# A nanobody against a Reichenbachiella response regulator receiver domain

We start with a nanobody that sets its CDR3 against an acidic patch of loops, while CDR1 and part of the framework lie on a neighbouring helix. Its target is a response regulator receiver domain-containing protein from Reichenbachiella. All structures and binding outcomes here are computed predictions, not measurements.

Target sequence: MKYSCVCIDDDKMFNEILEQYIKRVDFLEFGGAFSNPIEGVMAIDKLKPDILFLDVDMPEISGFTTIDALEHRPIIIMVSSHYEHERELIKAGAAKFVMKPIASPDHLSQIVKEVLAEQEV

Starting nanobody: EVQLVESGGGVVQPGGSLRLSCAASGFTISNYNMYWYRQAAGIERELIASISSSGNTGYVDSVKGRFTISRDNSENTMYLQMNSLRAEDTGLYYCAASGREGGERRYYWGQGTLVTVSS

Structure prediction before any mutation:
Amino acid sequence: MKYSCVCIDDDKMFNEILEQYIKRVDFLEFGGAFSNPIEGVMAIDKLKPDILFLDVDMPEISGFTTIDALEHRPIIIMVSSHYEHERELIKAGAAKFVMKPIASPDHLSQIVKEVLAEQEV
Amino acid sequence: EVQLVESGGGVVQPGGSLRLSCAASGFTISNYNMYWYRQAAGIERELIASISSSGNTGYVDSVKGRFTISRDNSENTMYLQMNSLRAEDTGLYYCAASGREGGERRYYWGQGTLVTVSS
Repeated sequence: MKYSCVCIDDDKMFNEILEQYIKRVDFLEFGGAFSNPIEGVMAIDKLKPDILFLDVDMPEISGFTTIDALEHRPIIIMVSSHYEHERELIKAGAAKFVMKPIASPDHLSQIVKEVLAEQEV
Repeated sequence: EVQLVESGGGVVQPGGSLRLSCAASGFTISNYNMYWYRQAAGIERELIASISSSGNTGYVDSVKGRFTISRDNSENTMYLQMNSLRAEDTGLYYCAASGREGGERRYYWGQGTLVTVSS
């Protein structure tokens, strides 16, 4: 039982770090990372991930706009370097808002476990 | 010229302490997420500590409780306080930054400072 994960973030360093963390969490599977949000949104329909890690602010398309564009709807975990818009993002369909950095594979595991527990209710 | 320059590396005995500095020039770190990476011989560089532009910190398990990352935006410098050093902490330590300037994502890396923990 593994949950497939995709990340969409224009910060390639964050994408690489998150990929490495996903590969170290035994119930997660890395499905892809996209620094171009348009390519990322298009890939969601094809990959049909269970979980999407989505950056709040990207230069071409915002996290709000990205949520609205999705046909397949994964569990969306928003990530941000700045603490703002949390309530609005949750209302727009995000399951959780997380401040960068994701500190470790164990921290990532805890975030996802909390989100999955909420979805089971 | 844009640079990150690490300093404070050296030779120390097990159990000892070192404080690394990462001084930025040519840009202001205030809107940047900052990182320390470590590279042991023959191994890929690994993230060990991170600090966001808003000051939130993260650590991998192998350094948690022994290392403290901090930033001083007024001095344009990031620090790593390393306590209770072990032989496995030996390696080349790099600082890195990722942030946005004028709508463009920017990435900077330092050249590294060597830490040797020898008994």

Numbering is sequential along each chain and follows no antibody scheme. In CDR3, Arg100 and Arg105 form salt bridges to the acidic patch, while Ser98 and Tyr107 add hydrogen bonds. The nanobody's Tyr35, Leu47, Tyr107 and Trp109 together cover Met13 and Ile17 on the target helix. Binder Asn33 and Ser50 reach target Ser81 and Pro101 respectively, and binder Asp61 sits near another negative charge, target Asp106. Each variant is built on, and compared with, the best design so far, which we call the template.

1. Thr57Ser in CDR2 comes with Ser98Arg in CDR3, and the variant ranks worse. In the template, Thr57 only grazes target Pro101, while Ser98 hydrogen-bonds to target Asp11. Arginine suits an aspartate in charge but may be too long here. The variant cannot be placed reliably on the target, and we cannot blame either mutation alone.

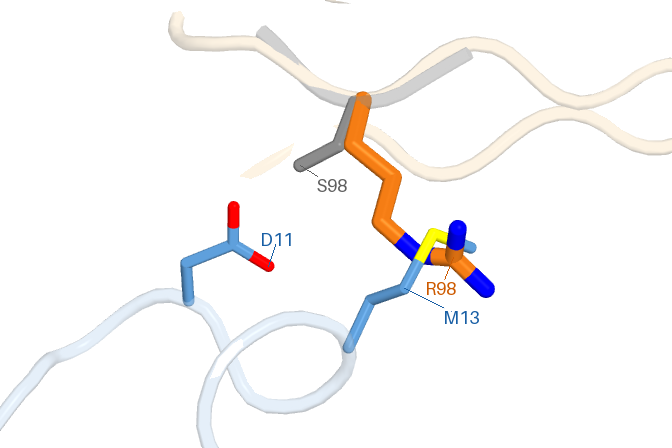
Ser98Arg near target Asp11 and Met13, overlaid on the template's pose, with the old side chain gray, the new one orange and target residues blue. Throughout, dashed lines are the polar contacts of just the one model drawn; only those that persist from model to model count as bonds in the text.

2. Tyr107Asp, in CDR3, is expected to hurt. The tyrosine hydrogen-bonds to the backbone of target Asp10 and Lys12 and rests on Met13. We have no dependable pose for the variant, but aspartate plausibly gives up that packing and brings negative charge to an acidic surface.

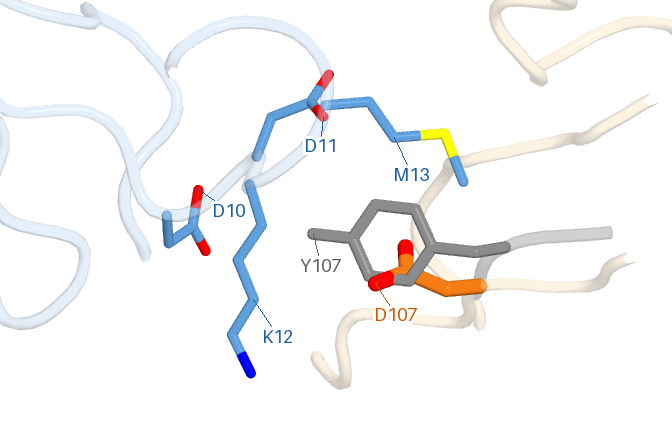
Tyr107Asp beside target Asp10, Asp11, Lys12 and Met13.

3. With Tyr107Leu, predicted binding is reduced. Leucine could suit target Met13, but its side chain makes no hydrogen bonds. The pose is uncertain, so we can only infer that hydrophobicity is not enough.

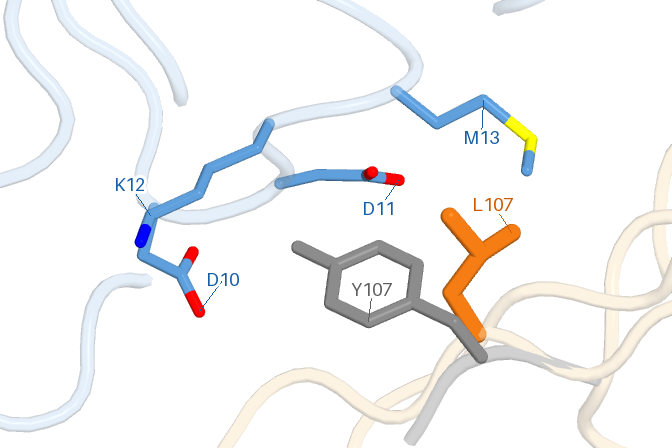
Tyr107Leu overlaid on the template's pose, with target Asp10 through Met13.

4. Arg100Lys, in CDR3, ranks worse. The arginine pairs with target Asp10 and hydrogen-bonds to the backbone of target Asp57. Lysine keeps the charge, yet no convincing complex emerges. Arginine's broad guanidinium group may be needed to reach both partners.

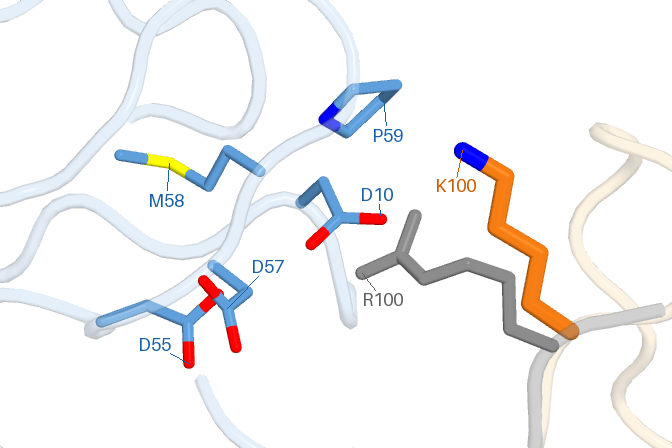
Arg100Lys overlaid on the template's pose, near target Asp10, Asp55 and Asp57.

5. In CDR1, Tyr35Leu reduces predicted binding. The tyrosine lies across target Met13 and Ile17, one helical turn apart. Leucine probably covers that stretch less well, although the variant's placement is too doubtful to show it.

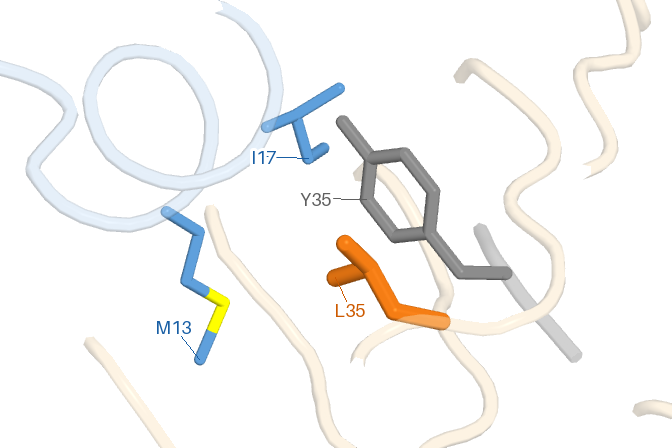
Tyr35Leu with target Met13 and Ile17.

6. Asn33Tyr and Tyr35Trp, both in CDR1, are together expected to hurt. Asn33 hydrogen-bonds to target Ser81 in the template, and Tyr35 covers the helix. Enlarging both may crowd the interface, but there is no trustworthy pose and their effects cannot be separated.

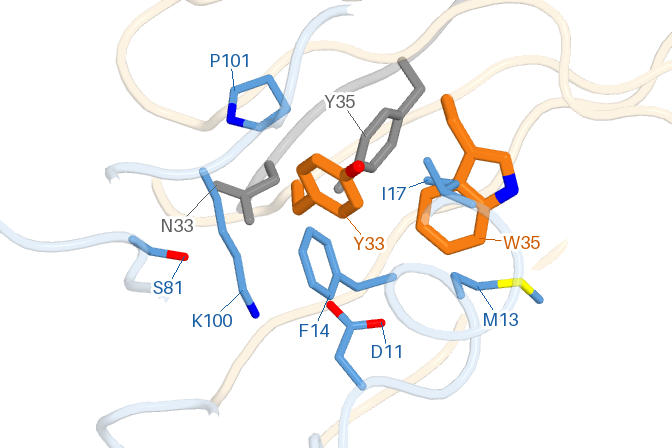
Asn33Tyr and Tyr35Trp among target residues including Met13, Ile17, Ser81 and Pro101.

7. Back in CDR3, Arg105Lys ranks worse. This arginine forms salt bridges with target Asp10 and Asp11 and leans against the latter. The new contacts are unresolved, but lysine's compact amine is presumably less able to span both carboxylates.

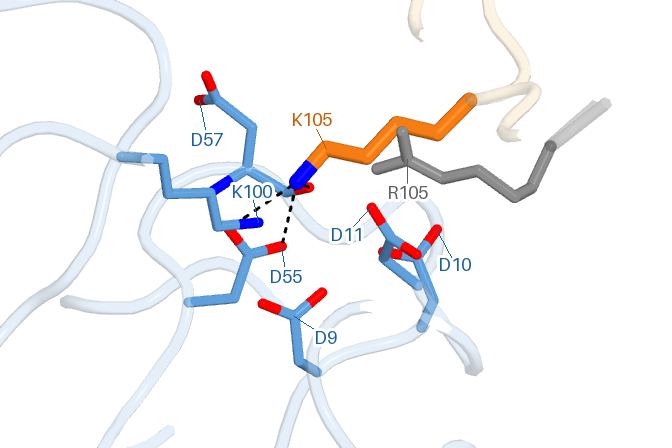
Arg105Lys with target residues including Asp10, Asp11 and Lys100.

8. Tyr107Gln lowers predicted binding. Glutamine could in principle hydrogen-bond to the target backbone, but it has no ring to lay on target Met13. With no settled pose to inspect, we infer that polarity alone is also insufficient.

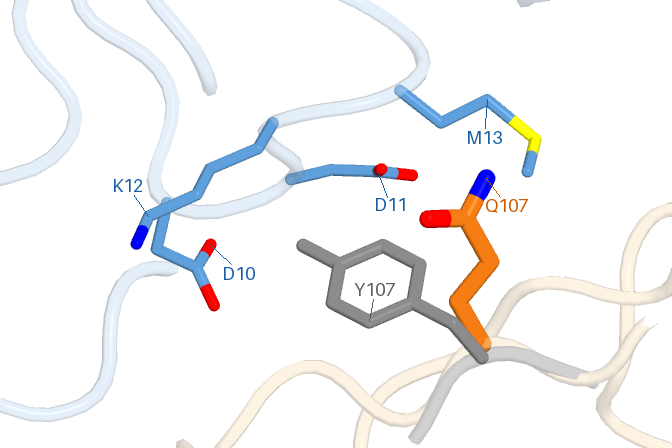
Tyr107Gln overlaid on the template's pose, with target Asp10 through Met13.

9. Ser52Gly in CDR2 is paired with Gly102Ser in CDR3, and predicted binding is greatly improved. Ser52 brushes target Lys100, and the glycine brushes both Lys100 and Pro101. Binder position 102 makes no lasting contact before or after. The gains appear elsewhere: binder Tyr59 forms a backbone-to-backbone hydrogen bond with target Ala103, and binder Arg100 adds a salt bridge to target Asp55. The loops may be settling more closely, though neither mutation can take sole credit. This variant becomes the template.

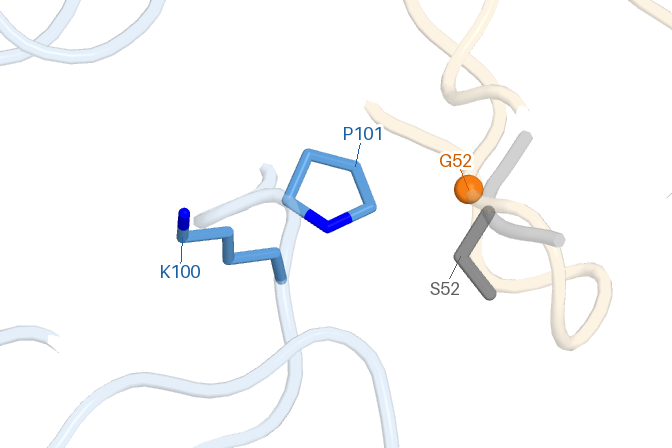
Ser52Gly beside target Lys100 and Pro101.

10. Combining Asn56Ile in CDR2 with Tyr107His gives a variant that ranks worse. Isoleucine turns glancing contacts into packing against target Met99 and Pro101. Histidine keeps the tyrosine's packing, which in this template spans target Asp11, Lys12 and Met13, but trades the hydrogen bonds to the Asp10 and Lys12 backbone for bonding to Asp11. That trade may be the cost, although the pair alone cannot tell us.

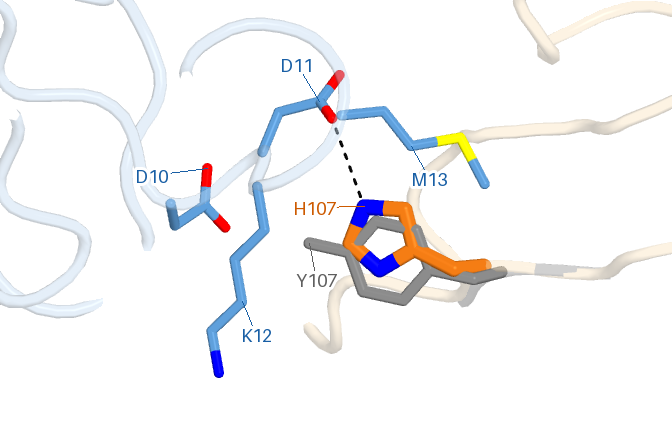
Tyr107His, from the paired mutations, with target Asp10 through Met13.

11. Tyr107His on its own is expected to hurt. The ring still meets target Lys12 and Met13, but its backbone hydrogen bonds are gone. New contacts, from binder Asn56 to target Lys100 and binder Arg105 to target Asp10, do not compensate. Histidine alone is therefore enough to cause a predicted loss, perhaps because it lacks tyrosine's reach.

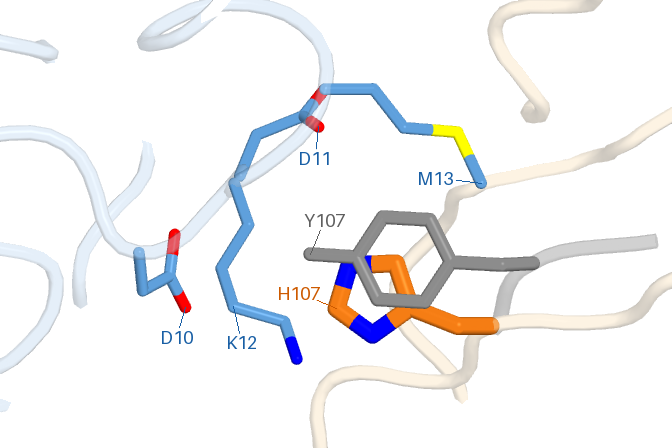
Tyr107His alone, with target Asp10 through Met13.

12. Gly58Phe, in CDR2, ranks far worse. The glycine just touches target Ala103, the backbone partner of binder Tyr59. The variant finds no reliable pose, and a likely reading is that a ring cannot fit where the chains run so close.

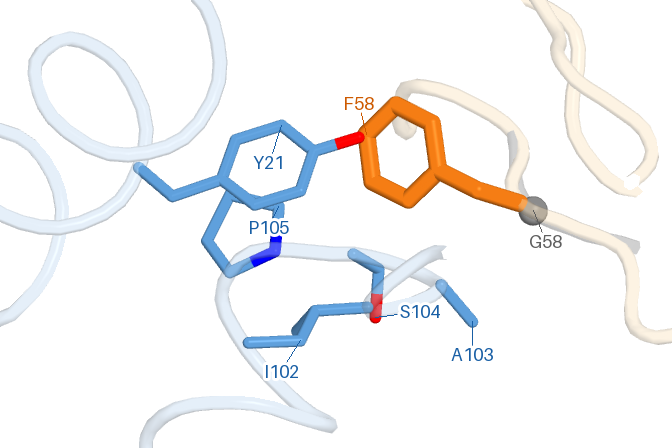
Gly58Phe overlaid on the template's pose, near target Tyr21, Ile102 and Ala103.

13. Ser53Leu, in CDR2, leaves predicted binding essentially unchanged. A hydrogen bond to the backbone of target Ser81 gives way to packing against Ser81 and His82, and binder Asn56 gains a hydrogen bond to the target Lys100 backbone. The exchange seems about even, and the template keeps its serine.

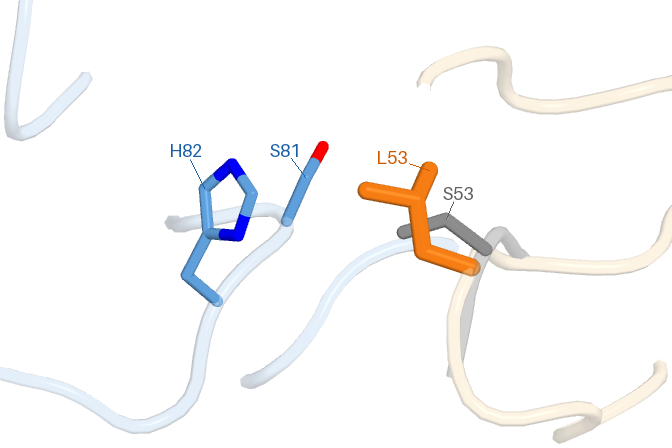
Ser53Leu with target Ser81 and His82.

14. With Gly58Val, predicted binding is sharply reduced. The glycine's light touch on target Ala103 again gives way to an uncertain pose. Since valine is much smaller than phenylalanine, this position may need glycine itself, for its size or its backbone freedom.

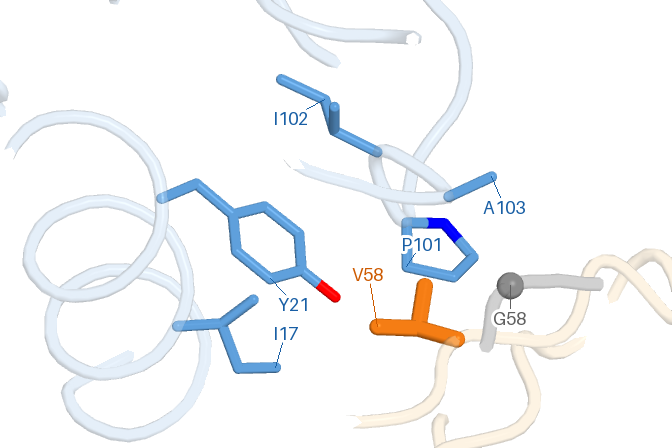
Gly58Val near target Ile17, Tyr21 and Pro101 through Ala103.

15. Asn33Ile, in CDR1, is expected to help. The hydrogen bond to target Ser81 is replaced by packing against target Lys100 and Pro101, and binder Asn56 gains a hydrogen bond to that lysine's backbone. A proline ring and a lysine's carbon chain offer a nonpolar surface, which plausibly suits isoleucine better. We carry this mutation into the template.

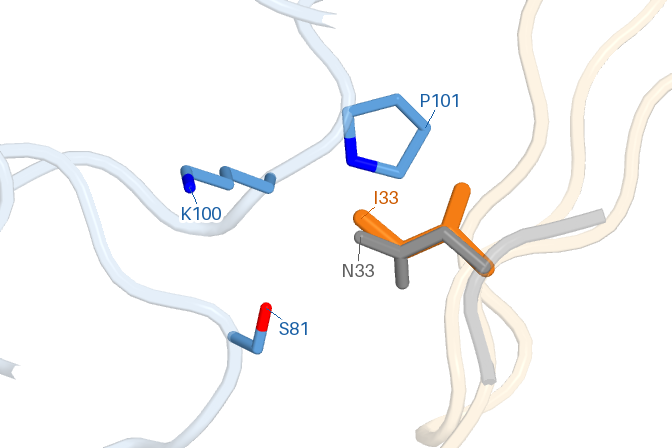
Asn33Ile with target Ser81, Lys100 and Pro101.

16. Tyr107Trp ranks far worse. Tryptophan stays against target Lys12 and Met13 but loses the packing on Asp11 and the backbone hydrogen bonds. A larger ring apparently cannot stand in for tyrosine's shape and hydroxyl.

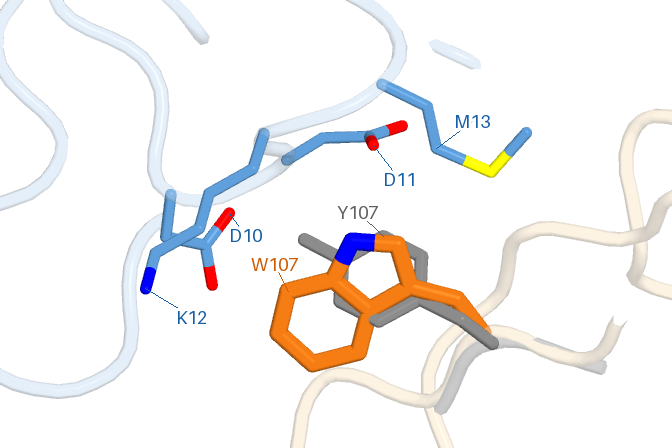
Tyr107Trp with target Asp10 through Met13.

17. Tyr107Ala is expected to hurt badly. Only a faint contact with target Met13 survives at this position, and framework Tyr37 loses its own packing on that methionine. Binder Ala96 now meets Met13, and binder Asp61 pairs with target Arg24. These changes suggest that the nanobody shifts without recovering what the tyrosine supplies.

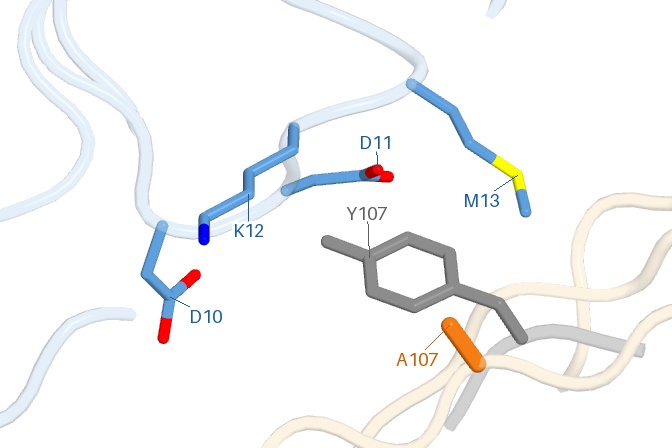
Tyr107Ala with target Asp10 through Met13.

18. Thr57Leu in CDR2, together with Ala97Ile in CDR3, strongly reduces predicted binding. Before and after, these positions only skim target Ala103 and Met13 respectively, and binder Asn56 even gains a hydrogen bond to the target Pro101 backbone. The contacts do not explain this result or single out either mutation.

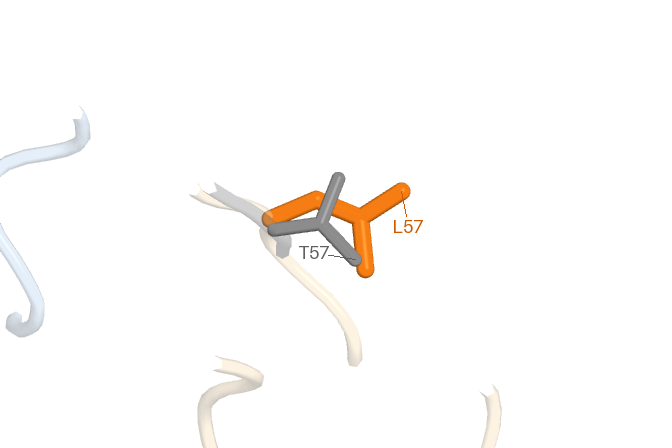
Thr57Leu, with no target residue close enough to be drawn.

19. Asn56Val, in CDR2, ranks worse. Valine rests against target Pro101 but gives up the hydrogen bond to the Lys100 backbone, and binder Ile33 loses its own packing on that proline. We seem to sacrifice a polar contact merely to swap one nonpolar contact for another.

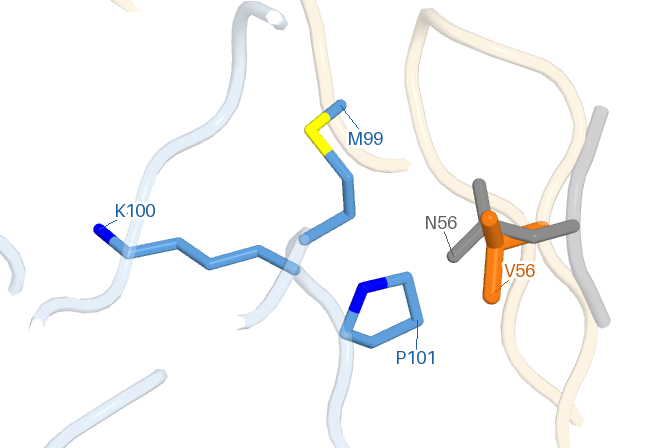
Asn56Val with target Met99, Lys100 and Pro101.

The best design overall is variant 15, which carries Asn33Ile, Ser52Gly and Gly102Ser. It ranks far better than the starting nanobody, and its interface is predicted with moderate confidence.

Final nanobody: EVQLVESGGGVVQPGGSLRLSCAASGFTISNYIMYWYRQAAGIERELIASIGSSGNTGYVDSVKGRFTISRDNSENTMYLQMNSLRAEDTGLYYCAASGRESGERRYYWGQGTLVTVSS

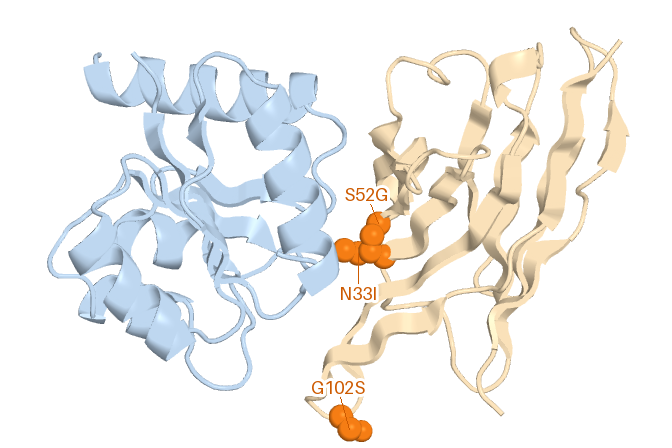
The whole final complex, with the target pale blue, the binder pale orange and the side chains that differ from the start as orange spheres.

So what does this target want from a binder? At its acidic patch of Asp10, Asp11 and Asp55, the predictions favor arginine over lysine at binder positions 100 and 105, with Ser98 alongside. At binder position 107 they favor tyrosine over every replacement tried, probably because it both bonds to the target backbone and covers Met13. The helix face at target Met13 and Ile17 also takes aromatic and nonpolar cover from binder Tyr35, Tyr37, Leu47 and Trp109, though of these only Tyr35 is tested.

Along the target loop from Lys100 to Ala103, the predictions favor a binder with nonpolar isoleucine at 33, hydrogen-bonding asparagine at 56 and glycine at 58, next to the backbone contact made by Tyr59. Binder Gly52 and Ser102 are favored as a pair, while position 53 accepts either serine or leucine. Above all, the predictions argue against adding bulk at binder position 58, replacing Tyr107, or combining Thr57Leu with Ala97Ile.